# Substitutions in a minibinder against a RelE/ParE family toxin

The starting design is a helical minibinder of 85 residues that lays its first two helices against a bacterial RelE/ParE family toxin from a type II toxin-antitoxin system. All structures here are computed, so every effect on binding is a prediction rather than a measurement.

Target sequence: MPIRVVRTAADQIAEASTWWDANRPKAPDAFREEIERVLELVSTQPQIGAKAGNVKLVSVRRIHLSRIHYYVYYRVRESPETVEVLALWHTSRGSGPDL

Starting binder sequence: MSEGERLVAEAIRELRRHVVEAFEAGELREGIRLAGYYSRANVTFLKIQAAGDDELAREFAEALEESLRRNDFEEALERFEAVFQ

The two are predicted to dock like this:
């Protein structure tokens, strides 16, 4: 299933990548590997994520990237079938993304 | 902010636009590749700012501008990362 990364999520990926390189130099590949893995995962198994109850938008799912301490938020659209990546969000933040 | 730092910041903003455009276009491998360059450029810039070296900043900005034209940042980033090894 094709993936569309919305602008907000693309910005969040770029900023999180910078934080990781600055603050986790002993694990330089972990962030990229987890992003590659999760994008492949949601493309092939779009229903795998847990339903996200902490956001206003319906039909949102999330996956815990426990190795890097982020959630990825996405939804499945139809006509055409597309996985929309909506947010990358650090697990330690007190509230979920504004979706 | 020094003139060299302004020029680096401008080049990094352009690179960020390329990251976002690649992701929005569904070019996921390219988006991830460019995000890696974006993050390495930012880390290198922080080190140059900490050094207070305007000439090094100007050289880095020039290298990043050339990298934008080539759509390939590896040579520039390796060169300037080596300065701080």
């Amino acid at each position: 299933m094709p993936i569309r990364v919305v602008r907000t999520a693309a910005d969040q990926i770029a900023e999180a990548s910078t934080w990781w390189d600055a603050n986790r130099p002993k694990a330089p590949d972990a962030f990229r590997e987890e992003i590659e893995r999760v994008l492949e995962l949601v493309s092939t198994q779009p229903q795998i994520g847990a339903k996200a109850g902490n956001v206003k938008l319906v039909s949102v799912r999330r996956i815990h990237l426990s190795r890097i301490h982020y959630y990825v938020y996405y939804r499945v659209r139809e006509s055409p079938e597309t996985v929309e990546v909506l947010a990358l969000w650090h697990t330690s933040r007190g509230s979920g993304p504004d979706l | 902010m020094s003139e060299g730092e302004r020029l680096v910041a401008e080049a990094i903003r352009e690179l960020r636009r390329h990251v976002v455009e690649a992701f929005e276009a569904g070019e996921l491998r390219e988006g991830i590749r460019l995000a890696g360059y974006y993050s390495r450029a930012n880390v290198t810039f922080l080190k140059i700012q900490a050094a207070g070296d305007d000439e090094l900043a100007r050289e880095f900005a020039e290298a990043l501008e050339e990298s934008l034209r080539r759509n390939d940042f590896e040579e520039a980033l390796e060169r300037f990362e080596a300065v701080f090894q």

On binder helix 1, R16 forms salt bridges with target D11 and E15, while V20, F23 and E24 together cover target V5, R7, A10 and I13. On helix 2, L28 meets target I3 and L39, and I32 rests against target R32, I35 and E36. Farther along, binder Y38, S39, N42 and V43 follow the target helix from A14 to A22.

Each trial alters the parent sequence, meaning the best design so far, and is compared with it.

## Trial 1: Positions 44 and 79

The substitutions are T to I at position 44, in helix 2, and R to E at position 79, in helix 4. Neither original residue keeps a steady hold on the target.

The modelled interaction gets weaker, and the starting design remains the parent sequence. The new side chains also stay off the target, although binder E24 gains a salt bridge to target R7. These contacts do not explain the decline.

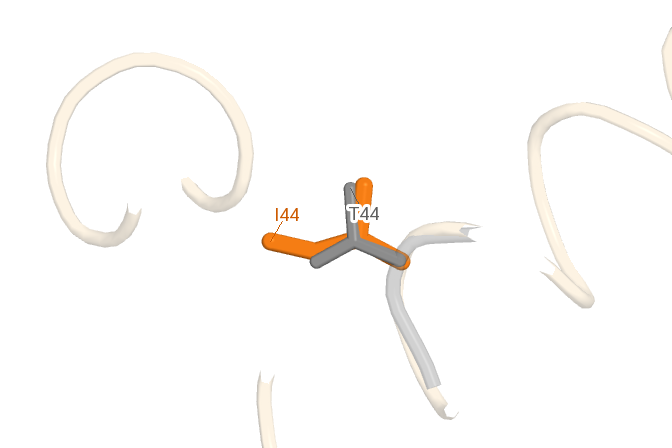
T to I at position 44, with the old side chain gray and the new one orange; target residues, blue in close-ups, are too distant to appear here. Only one of the repeated predictions is pictured each time, with dashes for its possible hydrogen bonds; only those that persist from model to model count as bonds in the text.

## Trial 2: Positions 35 and 40

Helix 2 receives A to L at position 35 and R to K at position 40. Binder A35 only grazes target S17, and binder R40 scarcely reaches target D21.

This pair is predicted to be beneficial, and both substitutions enter the parent sequence. Binder L35 packs against target I13 and R32, whereas K40 makes no lasting contact. Binder R16 leaves target E15 for A14 and the backbone of D11, and binder F23 trades target A10 for L39. Leucine probably fills space between two target helices that alanine leaves open, though its effect is not separated from that of the lysine.

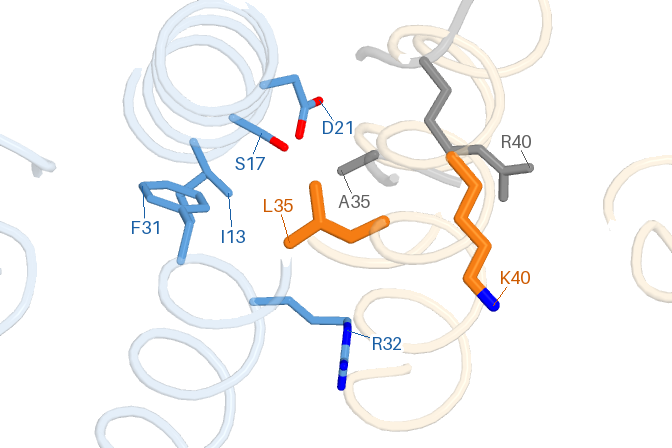
A to L at position 35 and R to K at position 40, with target I13, S17, D21, F31 and R32.

## Trial 3: Positions 23 and 24

This trial combines F to W at position 23 with E to D at position 24, both in helix 1. Binder F23 sits on target V5 and L39, and binder E24 forms a salt bridge with target R7.

The predicted effect is neutral, so the parent sequence stands. Binder W23 covers target V5, A10, I13 and L39, binder D24 pairs with target R4, and both make backbone hydrogen bonds to target V5. However, binder I32 loses target R32 and I35, and binder L35 also loses target R32. Gains on one helix may be offset by losses on the other.

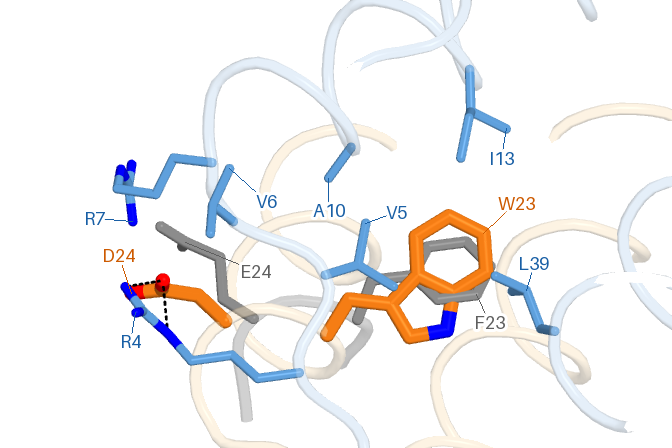
F to W at position 23 and E to D at position 24, with target residues including R4, V5, R7, I13 and L39.

## Trial 4: Positions 20 and 46

Here V to G at position 20 accompanies L to V at position 46. Binder V20, in helix 1, nestles among target R7, A10 and D11, while binder L46, in helix 2, touches target A22.

The modelled interaction gets much weaker, and neither substitution is kept. Binder G20 just brushes target A10, V46 falls out of contact, and binder L35 loses target R32. Glycine removes a packing side chain and tends to destabilize helices, which makes it a plausible cause, but the shorter residue at position 46 may contribute.

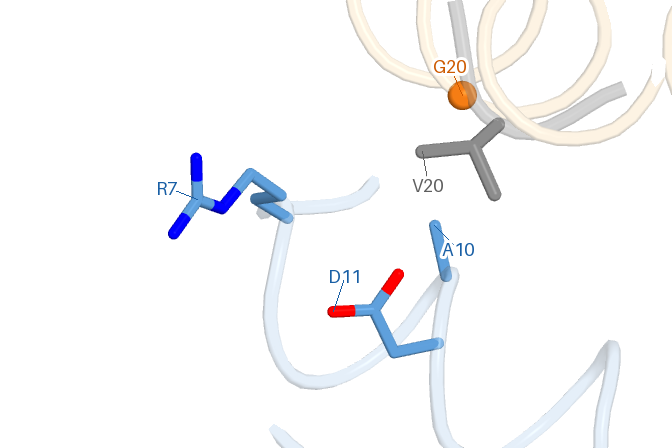
V to G at position 20, beside target R7, A10 and D11.

## Trial 5: Positions 20 and 36

The substitutions are V to I at position 20 and G to D at position 36. Binder V20 contacts target R7, A10 and D11, and G36, in helix 2, lies at the edge of target R32.

Together they are predicted to be deleterious and are dropped. Binder I20 keeps the same partners as valine. Binder D36 forms a salt bridge with target R32, which no longer packs against binder L35. The aspartate may draw the arginine from a better arrangement, or isoleucine may fit less comfortably than valine.

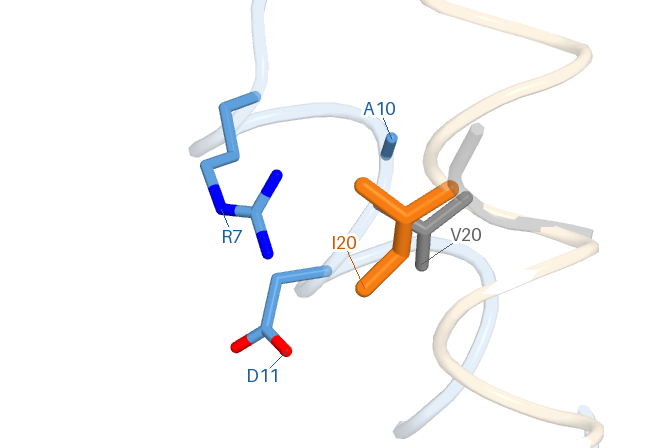
V to I at position 20, beside target R7, A10 and D11.

## Trial 6: Positions 28 and 46

Toward opposite ends of helix 2 come L to A at position 28 and L to R at position 46. The first leucine lies against target I3 and L39, the second against target A22.

The modelled interaction is essentially unchanged, and the parent sequence is retained. Binder A28 only skims target L39, but binder I32 now packs there, perhaps compensating. Binder R46 still reaches target A22, plausibly through the nonpolar stem of its side chain. Neither leucine appears essential.

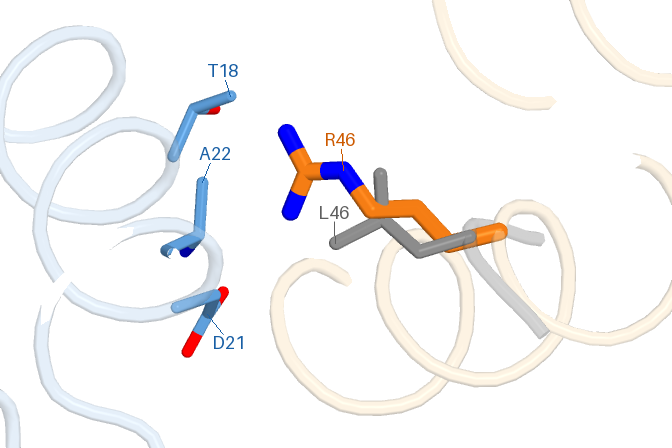
L to R at position 46, near target T18, D21 and A22.

## Trial 7: Positions 24 and 32

This trial pairs E to W at position 24 with I to D at position 32. Binder E24 is salt-bridged to target R7, and binder I32 packs against target R32, I35 and E36.

The pair is predicted to be strongly deleterious and is discarded. No reliable bound arrangement emerges, so new contacts cannot be described. Aspartate would put a negative charge against nonpolar target I35 and acidic E36, a likely penalty, although this trial alone cannot clear the tryptophan.

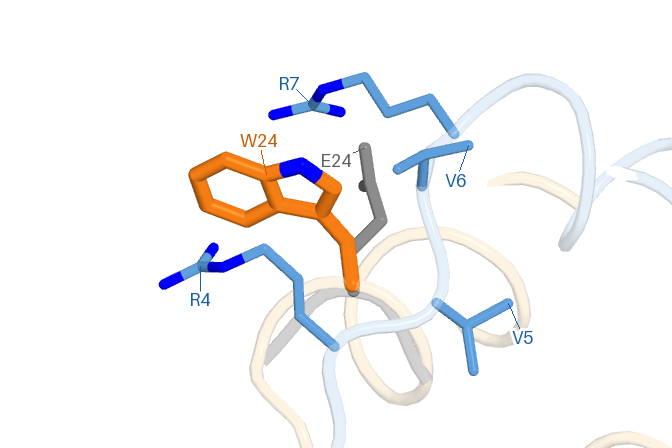
E to W at position 24, with target R4, V5, V6 and R7.

## Trial 8: Positions 35 and 39

Helix 2 takes L to Y at position 35 and S to A at position 39. Binder L35 lies between target I13 and R32, and binder S39 hydrogen-bonds to target D21.

A much weaker modelled interaction results, leaving the parent sequence as it is. The binder can no longer be placed with confidence. Tyrosine may be too bulky for the space leucine occupies, and alanine lacks serine's hydroxyl, so either could matter.

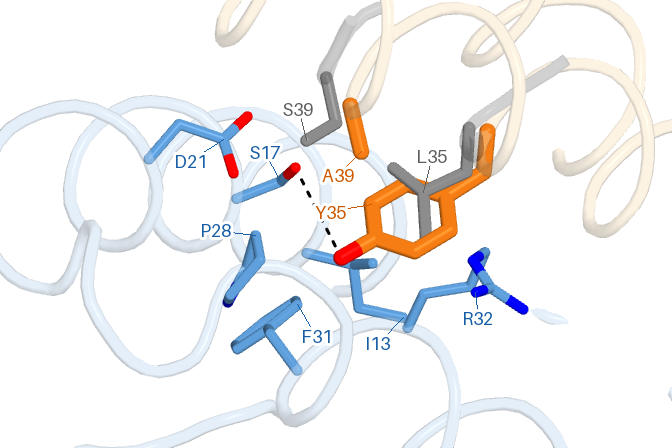
L to Y at position 35 and S to A at position 39, with target I13, S17, D21, P28, F31 and R32.

## Trial 9: Positions 38 and 43

The substitutions, both in helix 2, are Y to F at position 38 and V to I at position 43. Binder Y38 rests on target A14 and hydrogen-bonds to target T18, while binder V43 touches target D21.

The modelled interaction gets stronger, and both are carried into the parent sequence. Binder F38 gives up the hydrogen bond but packs against target A14 and S17. Binder I43 stays on target D21, which gains a hydrogen bond from binder N42. The two more hydrophobic side chains may seat this stretch of helix better, though neither can be credited alone.

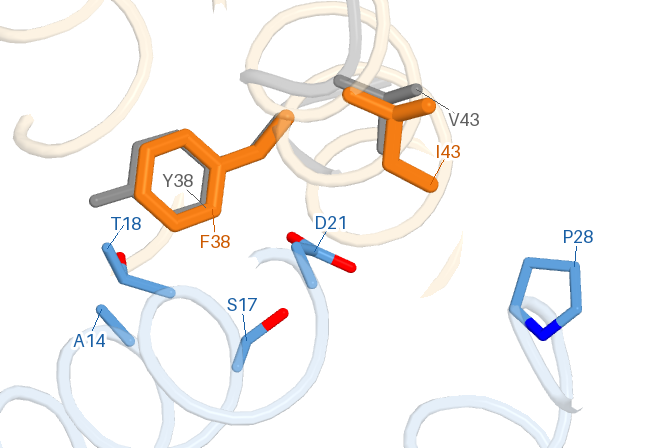
Y to F at position 38 and V to I at position 43, with target A14, S17, T18, D21 and P28.

## Trial 10: Positions 20 and 35

Here V to H at position 20 joins L to Y at position 35. The valine sits among target R7, A10 and D11, and the leucine contacts target I13 and R32.

This combination is predicted to be strongly deleterious and is not adopted. It yields no trustworthy pose. Both substitutions put larger, more polar rings where aliphatic side chains fit. Tyrosine at position 35 is shared with trial 8, which raises suspicion without isolating it.

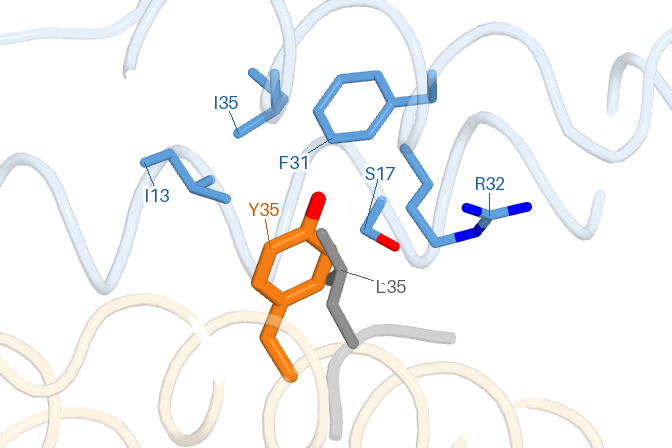
L to Y at position 35, amid target I13, S17, F31, R32 and I35.

## Trial 11: Positions 23 and 39

This trial makes F to L at position 23 and S to A at position 39. Binder F23 covers target V5 and L39, and binder S39 offers its hydroxyl to target D21.

The pair is predicted to be neutral, so the parent sequence stays. Binder L23 packs against target V5, A10 and I13, and binder L35 picks up target I35. Binder A39 retains only glancing contact with target S17 and D21. Both the aromatic ring and the serine hydrogen bond seem dispensable here, pointing to tyrosine as the likelier problem in trial 8.

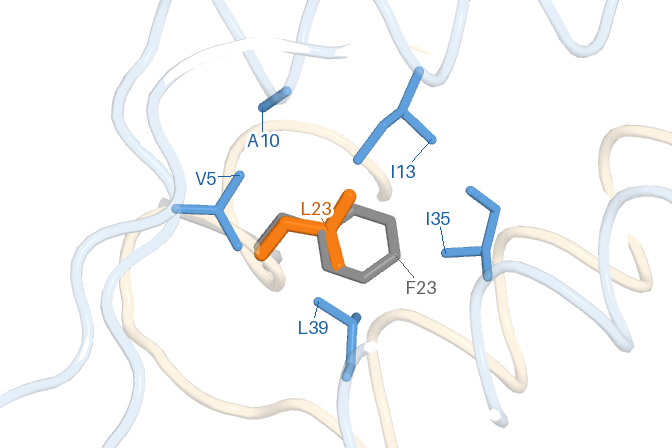
F to L at position 23, with target V5, A10, I13, I35 and L39.

## Trial 12: Positions 16 and 78

The substitutions are R to A at position 16 and E to D at position 78. Binder R16 holds target D11 through a salt bridge and a hydrogen bond to its backbone, and also touches target A14. Binder E78, in helix 4, has no regular target partner.

Little changes in the modelled interaction, and neither substitution is retained. Neither new residue makes steady contact with the target. The arginine's polar bonds may barely repay the cost of shedding water and fixing a flexible side chain.

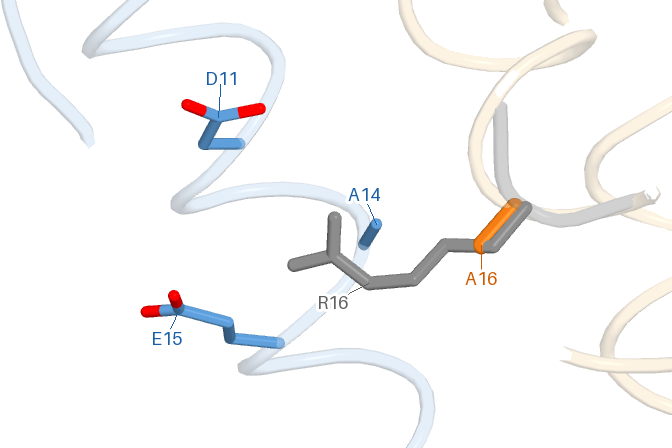
R to A at position 16, near target D11, A14 and E15.

## Trial 13: Positions 24 and 32

Now E to W at position 24 comes with I to V at position 32. Binder E24 pairs with target R7, and binder I32 lies on target R32, I35 and E36.

The prediction is neutral, and the parent sequence is unchanged. Binder W24 packs against target R7 without a salt bridge. Binder V32 keeps target R32 and E36 but loses I35, while binder L35 gains target F31 and I35. Because tryptophan is tolerated here, aspartate at position 32 probably accounts for trial 7.

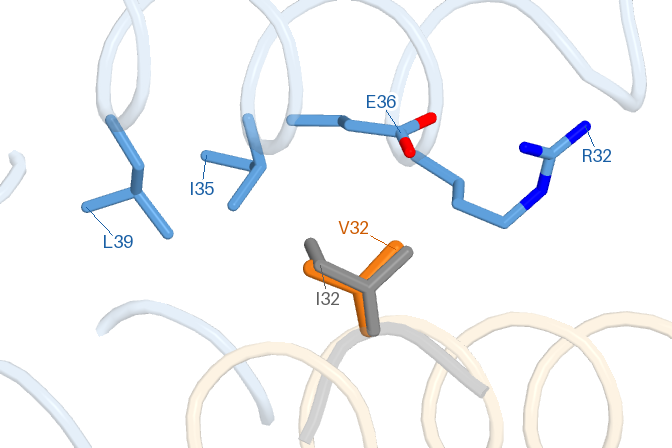
I to V at position 32, facing target R32, I35, E36 and L39.

## Trial 14: Positions 39 and 43

Helix 2 receives S to R at position 39 and I to Q at position 43. Both original residues engage target D21, serine by a hydrogen bond and isoleucine by packing.

The modelled interaction gets far weaker, so the pair is set aside. Binder R39 forms salt bridges with target D21 and D29, yet Q43 makes no steady contact. Binder L35 loses target R32, binder F38 loses target S17, and binder N42 loses its hydrogen bond to target D21. The long arginine may wedge the helix away, with the loss of isoleucine possibly adding to the cost.

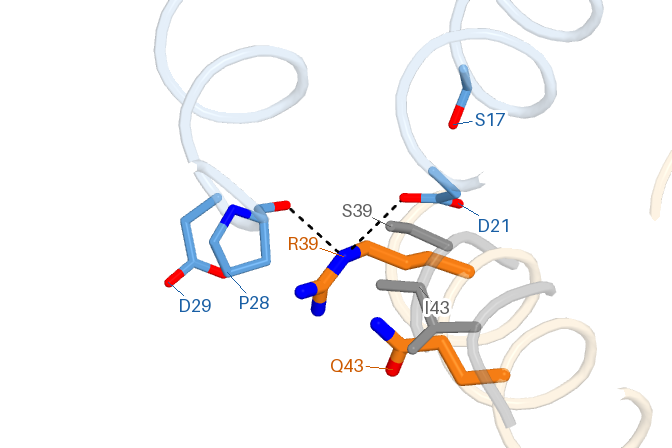
S to R at position 39 and I to Q at position 43, with target S17, D21, P28 and D29.

## Trial 15: Positions 32 and 39

This trial combines I to R at position 32 with S to K at position 39. Binder I32 contacts target R32, I35 and E36, and binder S39 bonds to target D21.

These substitutions are predicted to be strongly deleterious and go no further. The model finds no dependable placement for the binder. A charge at position 32 may again disrupt nonpolar packing, while lysine may crowd a site that accommodates serine or alanine.

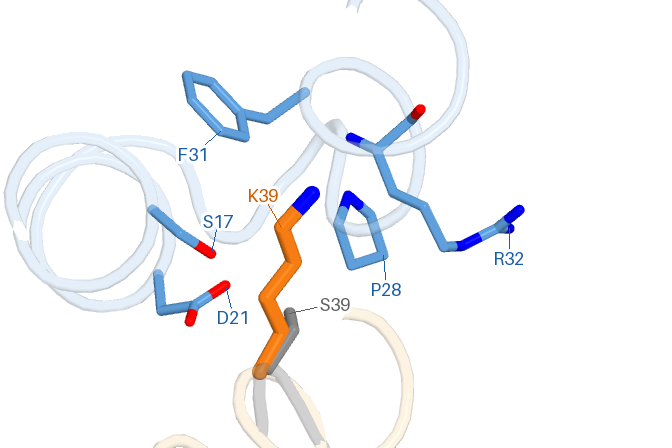
S to K at position 39, with the variant overlaid on the parent sequence's pose near target S17, D21, P28, F31 and R32.

## Trial 16: Positions 20 and 39

The substitutions are V to W at position 20 and S to K at position 39. Binder V20 fits against target R7, A10 and D11, and binder S39 hydrogen-bonds to target D21.

The modelled interaction becomes much weaker, and the parent sequence holds. The pose is too uncertain to assign contacts. Both replacements are far larger than the originals, so crowding at either site is a reasonable inference.

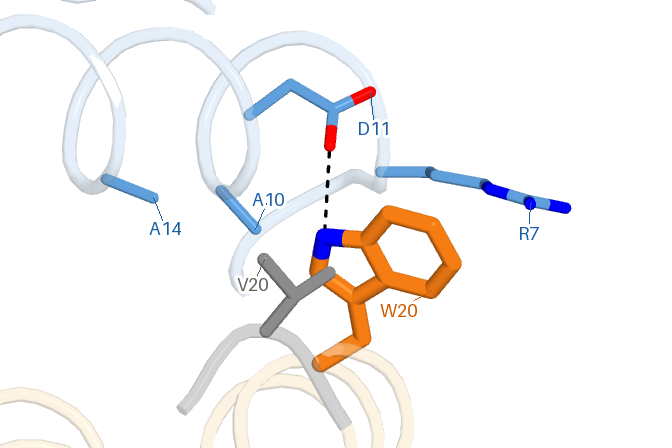
V to W at position 20, with target R7, A10, D11 and A14.

## What this target wants from a binder

The best design comes from trial 9, and its modelled interaction is far stronger than that of the starting design. It carries A to L at position 35, Y to F at position 38, R to K at position 40 and V to I at position 43.

Final binder sequence: MSEGERLVAEAIRELRRHVVEAFEAGELREGIRLLGYFSKANITFLKIQAAGDDELAREFAEALEESLRRNDFEEALERFEAVFQ

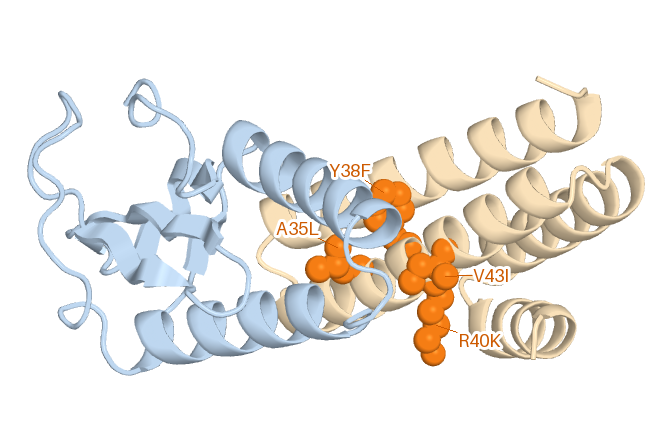
The whole final complex, with the target pale blue, the binder pale orange and side chains that differ from the start as orange spheres.

The predictions favor nonpolar side chains of closely matched size, although paired substitutions make each assignment an inference. Binder position 20 suits valine against target R7, A10 and D11. Position 32 suits isoleucine or valine against target R32 and E36, and position 35 suits leucine between target I13 and R32. Along the target helix from A14 to D21, the favored binder combination is phenylalanine at 38, a small serine or alanine at 39, asparagine at 42 and isoleucine at 43. Position 23 accepts hydrophobic residues of several sizes against target V5, while positions 16, 24, 28 and 46 show some latitude.

The predictions disfavor designs with glycine or large rings at binder position 20, a charge at 32, tyrosine at 35, or a long basic residue at 39. They also favor preserving the packing of both binder helices over adding salt bridges at its expense.